The target is the FKBP-type 16 kDa peptidyl-prolyl cis-trans isomerase of Escherichia coli O6:H1.

Target sequence: SESVQSNSAVLVHFTLKLDDGTTAESTRNNGKPALFRLGDASLSEGLEQHLLGLKVGDKTTFSLEPDAAFGVPSPDLIQYFSRREFMDAGEPEIGAIMLFTAMDGSEMPGVIREINGDSITVDFNHPLAGQTVHFDIEVLEIDPALEA

Starting minibinder: PPPSREEIFEALFESKERAGLFRDDPEARDEFASLLALGLALLAAPDADPESAELRRADAEFIYDRLARADEPSEVENFDRFAREWLFGPLFR

The predicted pose of the binder on its target:
Amino acid sequence: SESVQSNSAVLVHFTLKLDDGTTAESTRNNGKPALFRLGDASLSEGLEQHLLGLKVGDKTTFSLEPDAAFGVPSPDLIQYFSRREFMDAGEPEIGAIMLFTAMDGSEMPGVIREINGDSITVDFNHPLAGQTVHFDIEVLEIDPALEA
Amino acid sequence: PPPSREEIFEALFESKERAGLFRDDPEARDEFASLLALGLALLAAPDADPESAELRRADAEFIYDRLARADEPSEVENFDRFAREWLFGPLFR
Repeated sequence: SESVQSNSAVLVHFTLKLDDGTTAESTRNNGKPALFRLGDASLSEGLEQHLLGLKVGDKTTFSLEPDAAFGVPSPDLIQYFSRREFMDAGEPEIGAIMLFTAMDGSEMPGVIREINGDSITVDFNHPLAGQTVHFDIEVLEIDPALEA
Repeated sequence: PPPSREEIFEALFESKERAGLFRDDPEARDEFASLLALGLALLAAPDADPESAELRRADAEFIYDRLARADEPSEVENFDRFAREWLFGPLFR
């Protein structure tokens, strides 16, 4: 088929914009397209749905609401730690970011919101949580032969 | 007058370029520039929620500080990989 399928690799140029028109990311900045792979969990479901059925040369614009993008701000992502948990990480400062190790071993940035005695409040919300994101996508190739 | 945030970020890029960080690595140069642009985008994002604006400022400063500390192209590449997972992982990898 000459259209994007649920298992396609799609070479695209994209621009991701916020509501005020500010570009958060764009492949056009350095002229290097991105390869989006469908069906391997590397793309969000919302993004994949907008790619299905596109053809080479197609240009599309669409928006993702926060719950389909970077999430809504959540009080569940505000966590409380004791100073003992920071003994080897250095002195916490309000407004600073510290890296925390998640249970799967990955690192998670968190912003120090408050220091109240021995209690340190850390906010793990995504910095763009609550933002609607706007995609501008141009399909360059479907299932490209990238060894050339 | 005090420099704008854009001027501060540009000065960092120029300082690293003068230091030779990108001498033989145009990809690191592109990654560095893209990360700075992302930091500026976080600062410019609409401020419908003051708590989100404070978080974005802190994250933009985090990006700046990590780039300011990079002395080798591999450090830029490693931070770019981390930042993309952190910031864009909800959408694509």

All structures and changes in binding described here are predictions, not measurements.

The first candidate puts D30E+E51W+R84I into the starting design, our initial template. D30 rests against target N30, the E51 backbone hydrogen-bonds to target R113, and R84 forms a salt bridge with target E25. The predicted consequence is much weaker binding. No reliable pose emerges. Losing the salt bridge may contribute, but the three mutations cannot be judged separately.

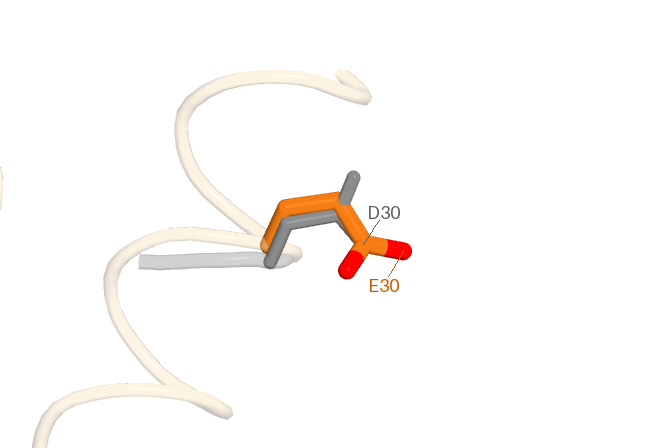
D30E, old binder overlaid on the new pose, with the old side chain gray, the new orange and no target residue (blue elsewhere) near enough to draw. Each close-up shows one of several predicted models, with close polar atoms joined by dashes; the discussion ignores those that don't recur across predictions.

L87F changes a helix 4 leucine that touches target P127 and hydrogen-bonds through its backbone to target H126. Against the template, it likely loses heavily on binding. Phenylalanine keeps both contacts, but binder L42 leaves target P127 and L128, suggesting that the larger ring disturbs nearby packing.

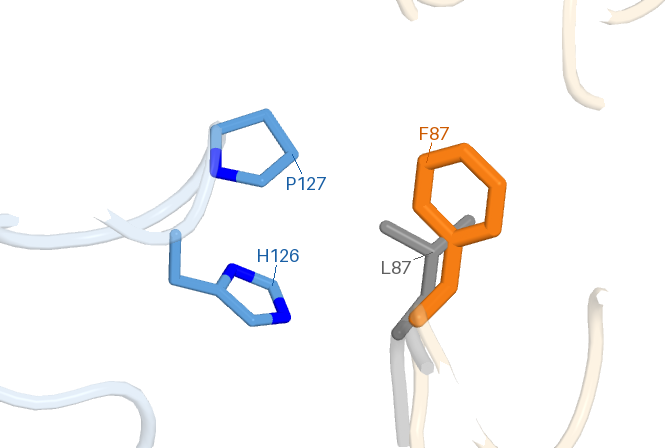
L87F with target H126 and P127.

S52A replaces a helix 3 serine with no lasting target contact. Its computed effect on binding is neutral. Alanine makes no stable contact either, so the hydroxyl seems dispensable.

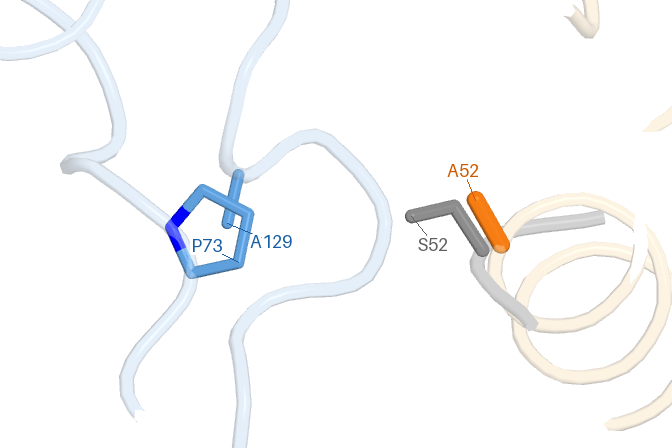
S52A with target P73 and A129.

S34A makes the same exchange in helix 2, where the serine grazes target E25. This candidate shows a predicted loss of affinity. Alanine has no stable partner, so a hydroxyl near that carboxylate may matter more than the light contact suggests.

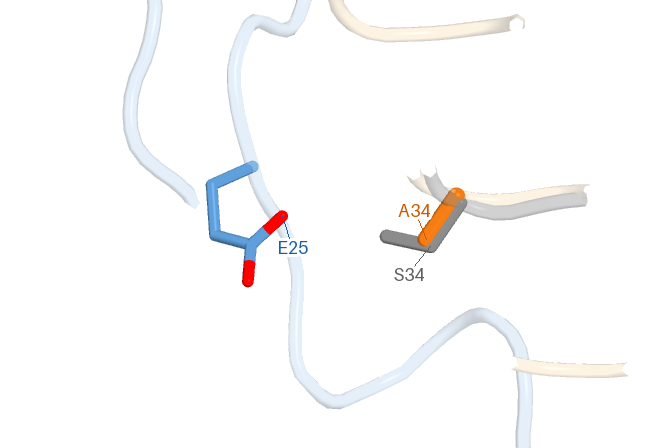
S34A with target E25.

A44G removes a helix 2 methyl group that lies against target T22. The candidate will presumably bind on par with the template. Glycine only brushes target D20, while binder A41 picks up the target T22 contact, perhaps compensating.

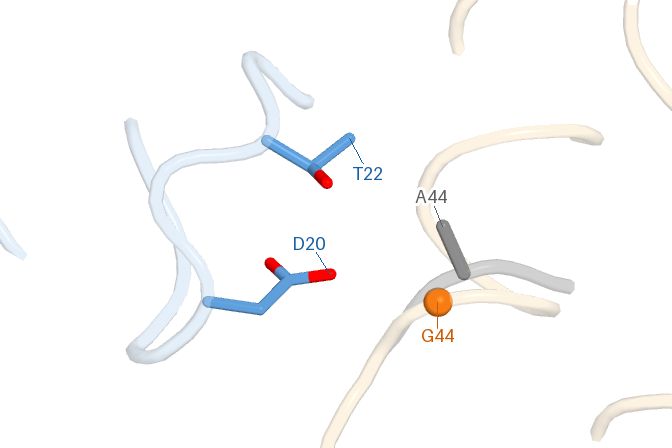
A44G with target D20 and T22.

A45I enlarges a loop residue in faint contact with target L18 and L128. Note that it is expected to leave the strength of the complex unchanged. Isoleucine settles against target L18, but losses elsewhere, including binder P46's backbone hydrogen bond to target Q131, may offset this.

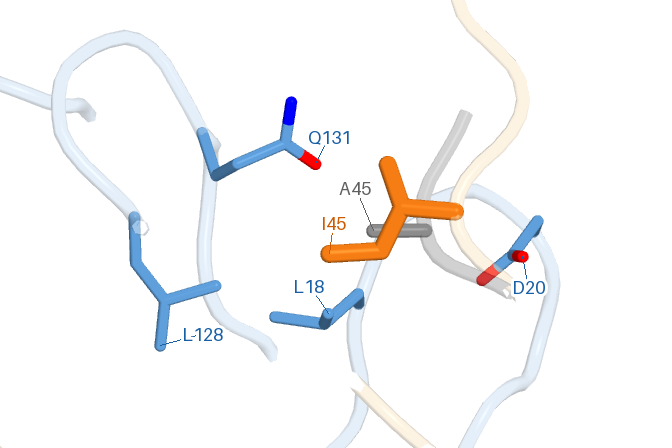
A45I with target L18, D20, L128 and Q131.

A44H returns to the alanine beside target T22. The predicted consequence is preserved binding. Histidine merely skims target D20 and T22. With glycine also tolerated, this position probably contributes little.

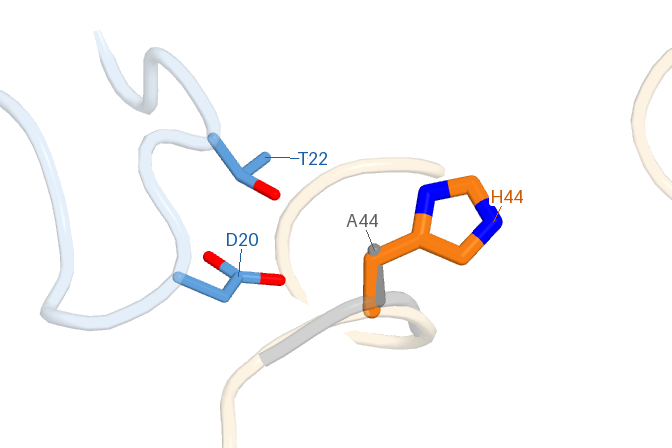
A44H with target D20 and T22.

F62V shrinks a helix 3 side chain that covers target I97 and L99. Against the template, it likely loses on binding by a wide margin. The binder can no longer be placed with confidence. Valine may be too short to reach this hydrophobic patch, and its branching suits helices poorly.

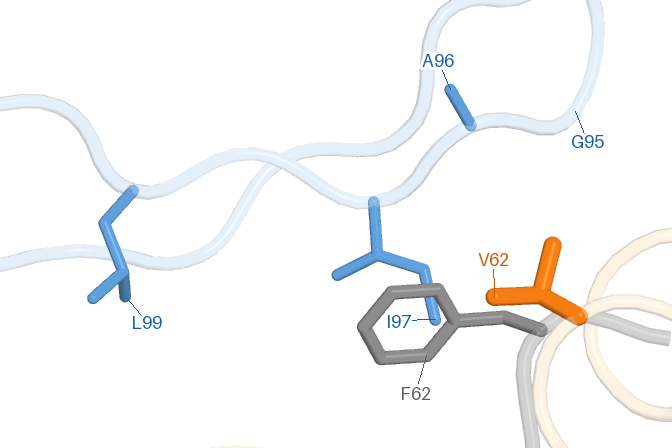
F62V with target G95, A96, I97 and L99.

R56V replaces a helix 3 arginine leaning on target P127. The modelled effect on binding is a large reduction. Without a dependable pose the cause is uncertain, though lost reach and a less stable helix are again plausible.

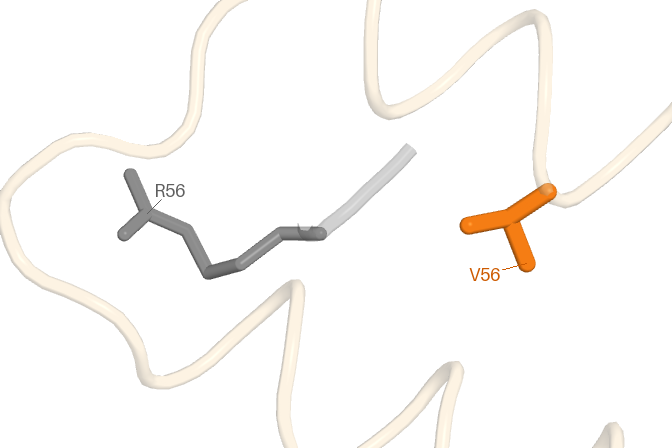
R56V, old binder overlaid on the new pose, with no target residue near enough to draw.

L38M+P46N+D59Y alters three sites. L38 in helix 2 touches target A24, loop residue P46 contacts target D19, D20 and Q131, and D59 in helix 3 meets target I97 and P127. The candidate brings a predicted gain in affinity and becomes the template. M38 retains target A24, and the N46 backbone hydrogen-bonds to target D20. Y59 spreads over target I97, P109, V111 and P127 and hydrogen-bonds to the target P109 backbone. This nonpolar surface plausibly prefers tyrosine to a charged aspartate, but no mutation is tested alone.

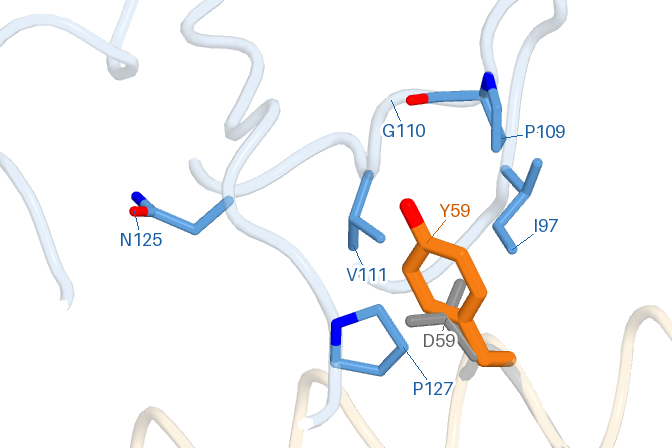
D59Y with target I97, P109, V111 and P127.

R93F changes the binder's terminal residue, which touches target S42 and shares a backbone hydrogen bond with it. The candidate will presumably bind about as well as the template. Phenylalanine adds contacts with target A41 and L43, while binder N46 loses target D20. The backbone bond persists and may matter more than the side chain.

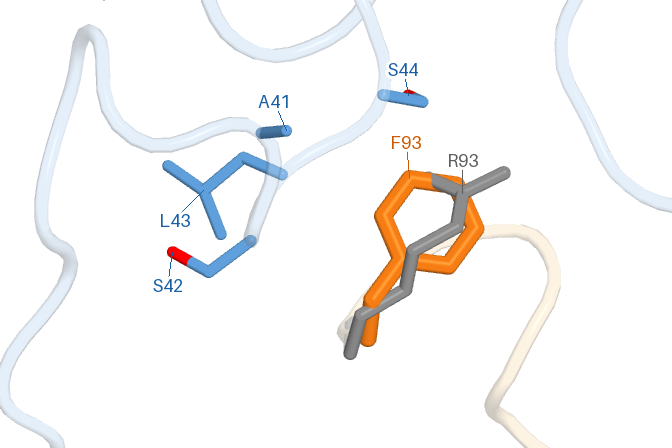
R93F with target A41, S42, L43 and S44.

L42W enlarges a helix 2 leucine nestled against target P127 and L128. Note that it is expected to weaken the complex greatly. No trustworthy pose results, possibly because tryptophan cannot fit the space that leucine fills.

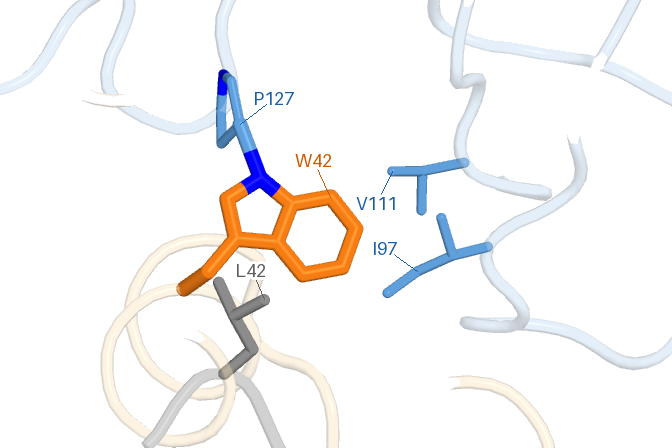
L42W, old binder overlaid on the new pose, with target I97, V111 and P127.

A37Q lengthens a helix 2 residue that has no persistent target contact. The predicted consequence is stronger binding, and the mutation joins the template. Glutamine lies against target T23 and hydrogen-bonds to target N29. Its length and amide apparently engage a polar patch beyond alanine's reach.

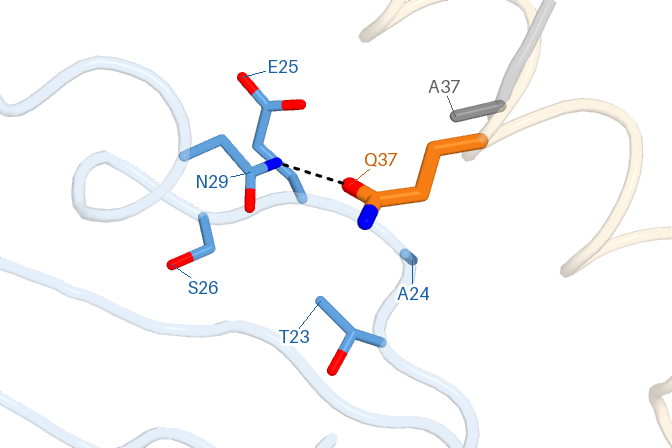
A37Q with target T23, A24, E25, S26 and N29.

In G20D+A44G+Y59S, loop residue G20 starts without a regular partner, A44 touches target T22, and Y59 covers target I97, P109, V111 and P127. Against the template, the candidate likely ties on binding. Binder D20 remains unengaged, G44 makes only glancing contacts, and S59 keeps just target P127. Binder A58 and F62 gain contacts with target I97 and L99, respectively, which may compensate. Alternatively, removing aspartate at position 59 may matter more than adding a ring. The template keeps Y59.

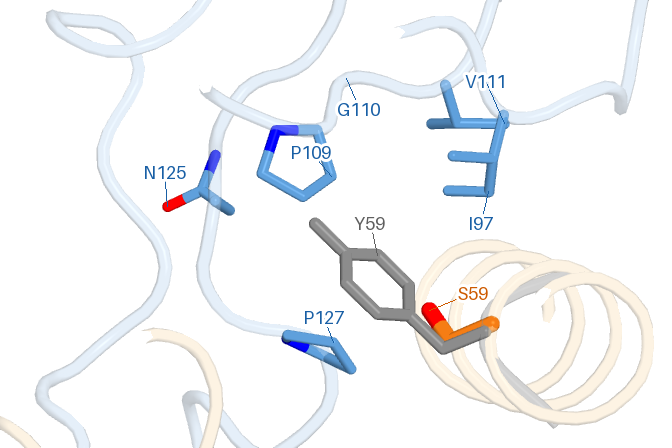
Y59S with target I97, P109, V111 and P127.

D30R reverses the charge of a helix 2 residue that now hydrogen-bonds to target N30. The computed effect on binding is probably a reduction. Arginine still touches target N30 but loses the hydrogen bond and sits near target K32, where like charges may repel.

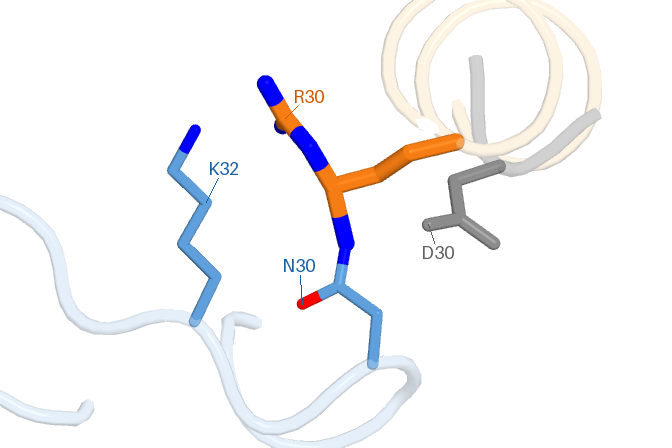
D30R with target N30 and K32.

L55R puts a charge in helix 3, where leucine contacts target V111, D123, N125 and P127. The result is a predicted affinity gain, and this candidate becomes the template. Arginine stays against target N125 and P127 and forms a salt bridge with target D123. That pairing seems to outweigh the nearby positive charge of target R113.

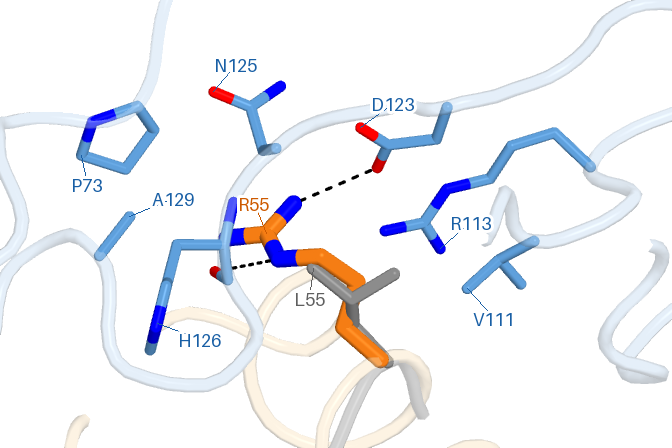
L55R with target V111, R113, D123 and N125.

E61R reverses a helix 3 charge that has no consistent target partner. The candidate will presumably match the template in binding. Arginine forms a salt bridge with target E93, but two packing contacts disappear elsewhere, and the pair may barely repay the cost of shedding water. The template keeps E61.

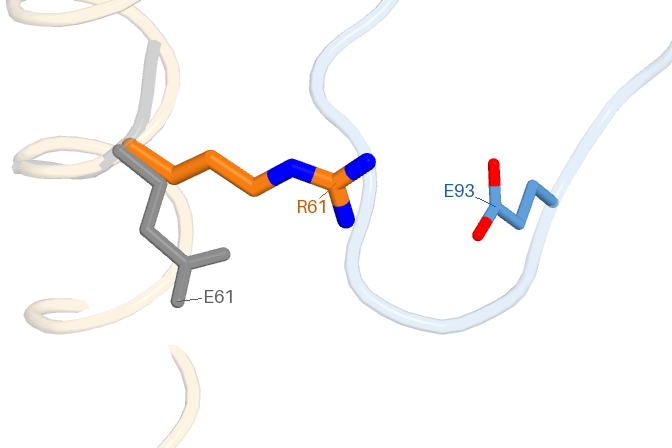
E61R with target E93.

L87V shortens the helix 4 leucine whose backbone hydrogen-bonds to target H126. Note that it is expected to weaken the complex. The bond survives, and the contacts offer no clear explanation. Since phenylalanine also fares worse, leucine's shape and preference for helices may suit this site.

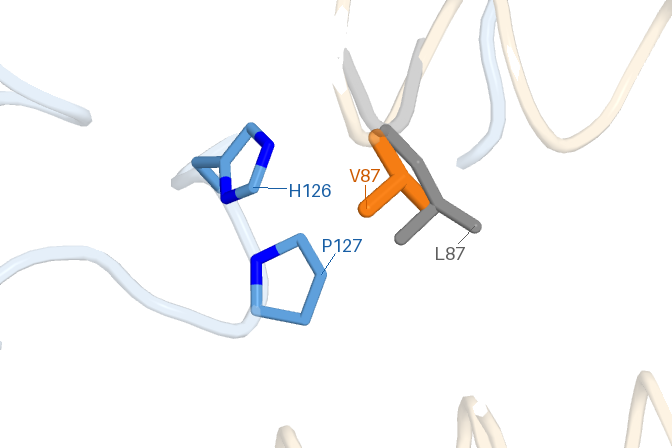
L87V with target H126 and P127.

The best design overall carries A37Q+L38M+P46N+L55R+D59Y and is predicted to bind far better than the start, with a confidently modelled interface.

Final sequence: PPPSREEIFEALFESKERAGLFRDDPEARDEFASLLQMGLALLAANDADPESAERRRAYAEFIYDRLARADEPSEVENFDRFAREWLFGPLFR

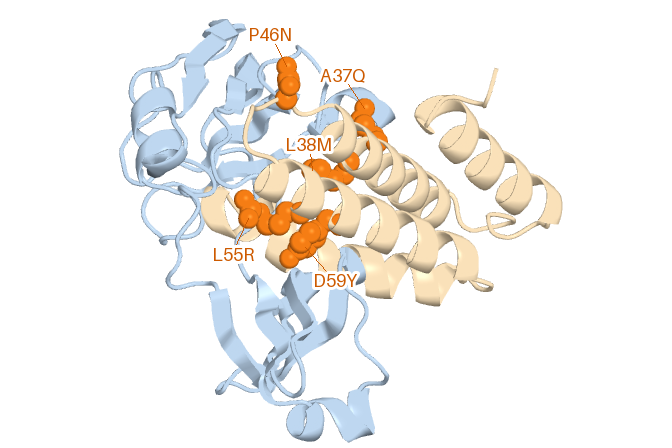
The final complex, target pale blue and binder pale orange, with side chains that differ from the start as orange spheres.

The predictions favor a binder that fits closely around target P127 and L128 and covers the hydrophobic surface of target I97, P109 and V111. That means leucine at binder positions 42 and 87, phenylalanine at 62, and arginine over valine at 56. An uncharged residue appears to suit position 59, although the evidence comes only from combined mutations. Binder L91 and F92, never varied, supply further hydrophobic packing among target F14, F36, F70 and F135.

Around this core, the predictions favor polar side chains with matching partners: serine at 34 for target E25, glutamine at 37 for target N29, and arginine at 55 for target D123. Binder R84 also retains its salt bridge with target E25, while binder positions 44, 45, 52, 61 and 93 tolerate the substitutions tried. The changes to avoid are bulky aromatics at 42 or 87, valine at 56, 62 or 87, loss of the hydroxyl at 34, and probably a positive charge at 30, beside target K32.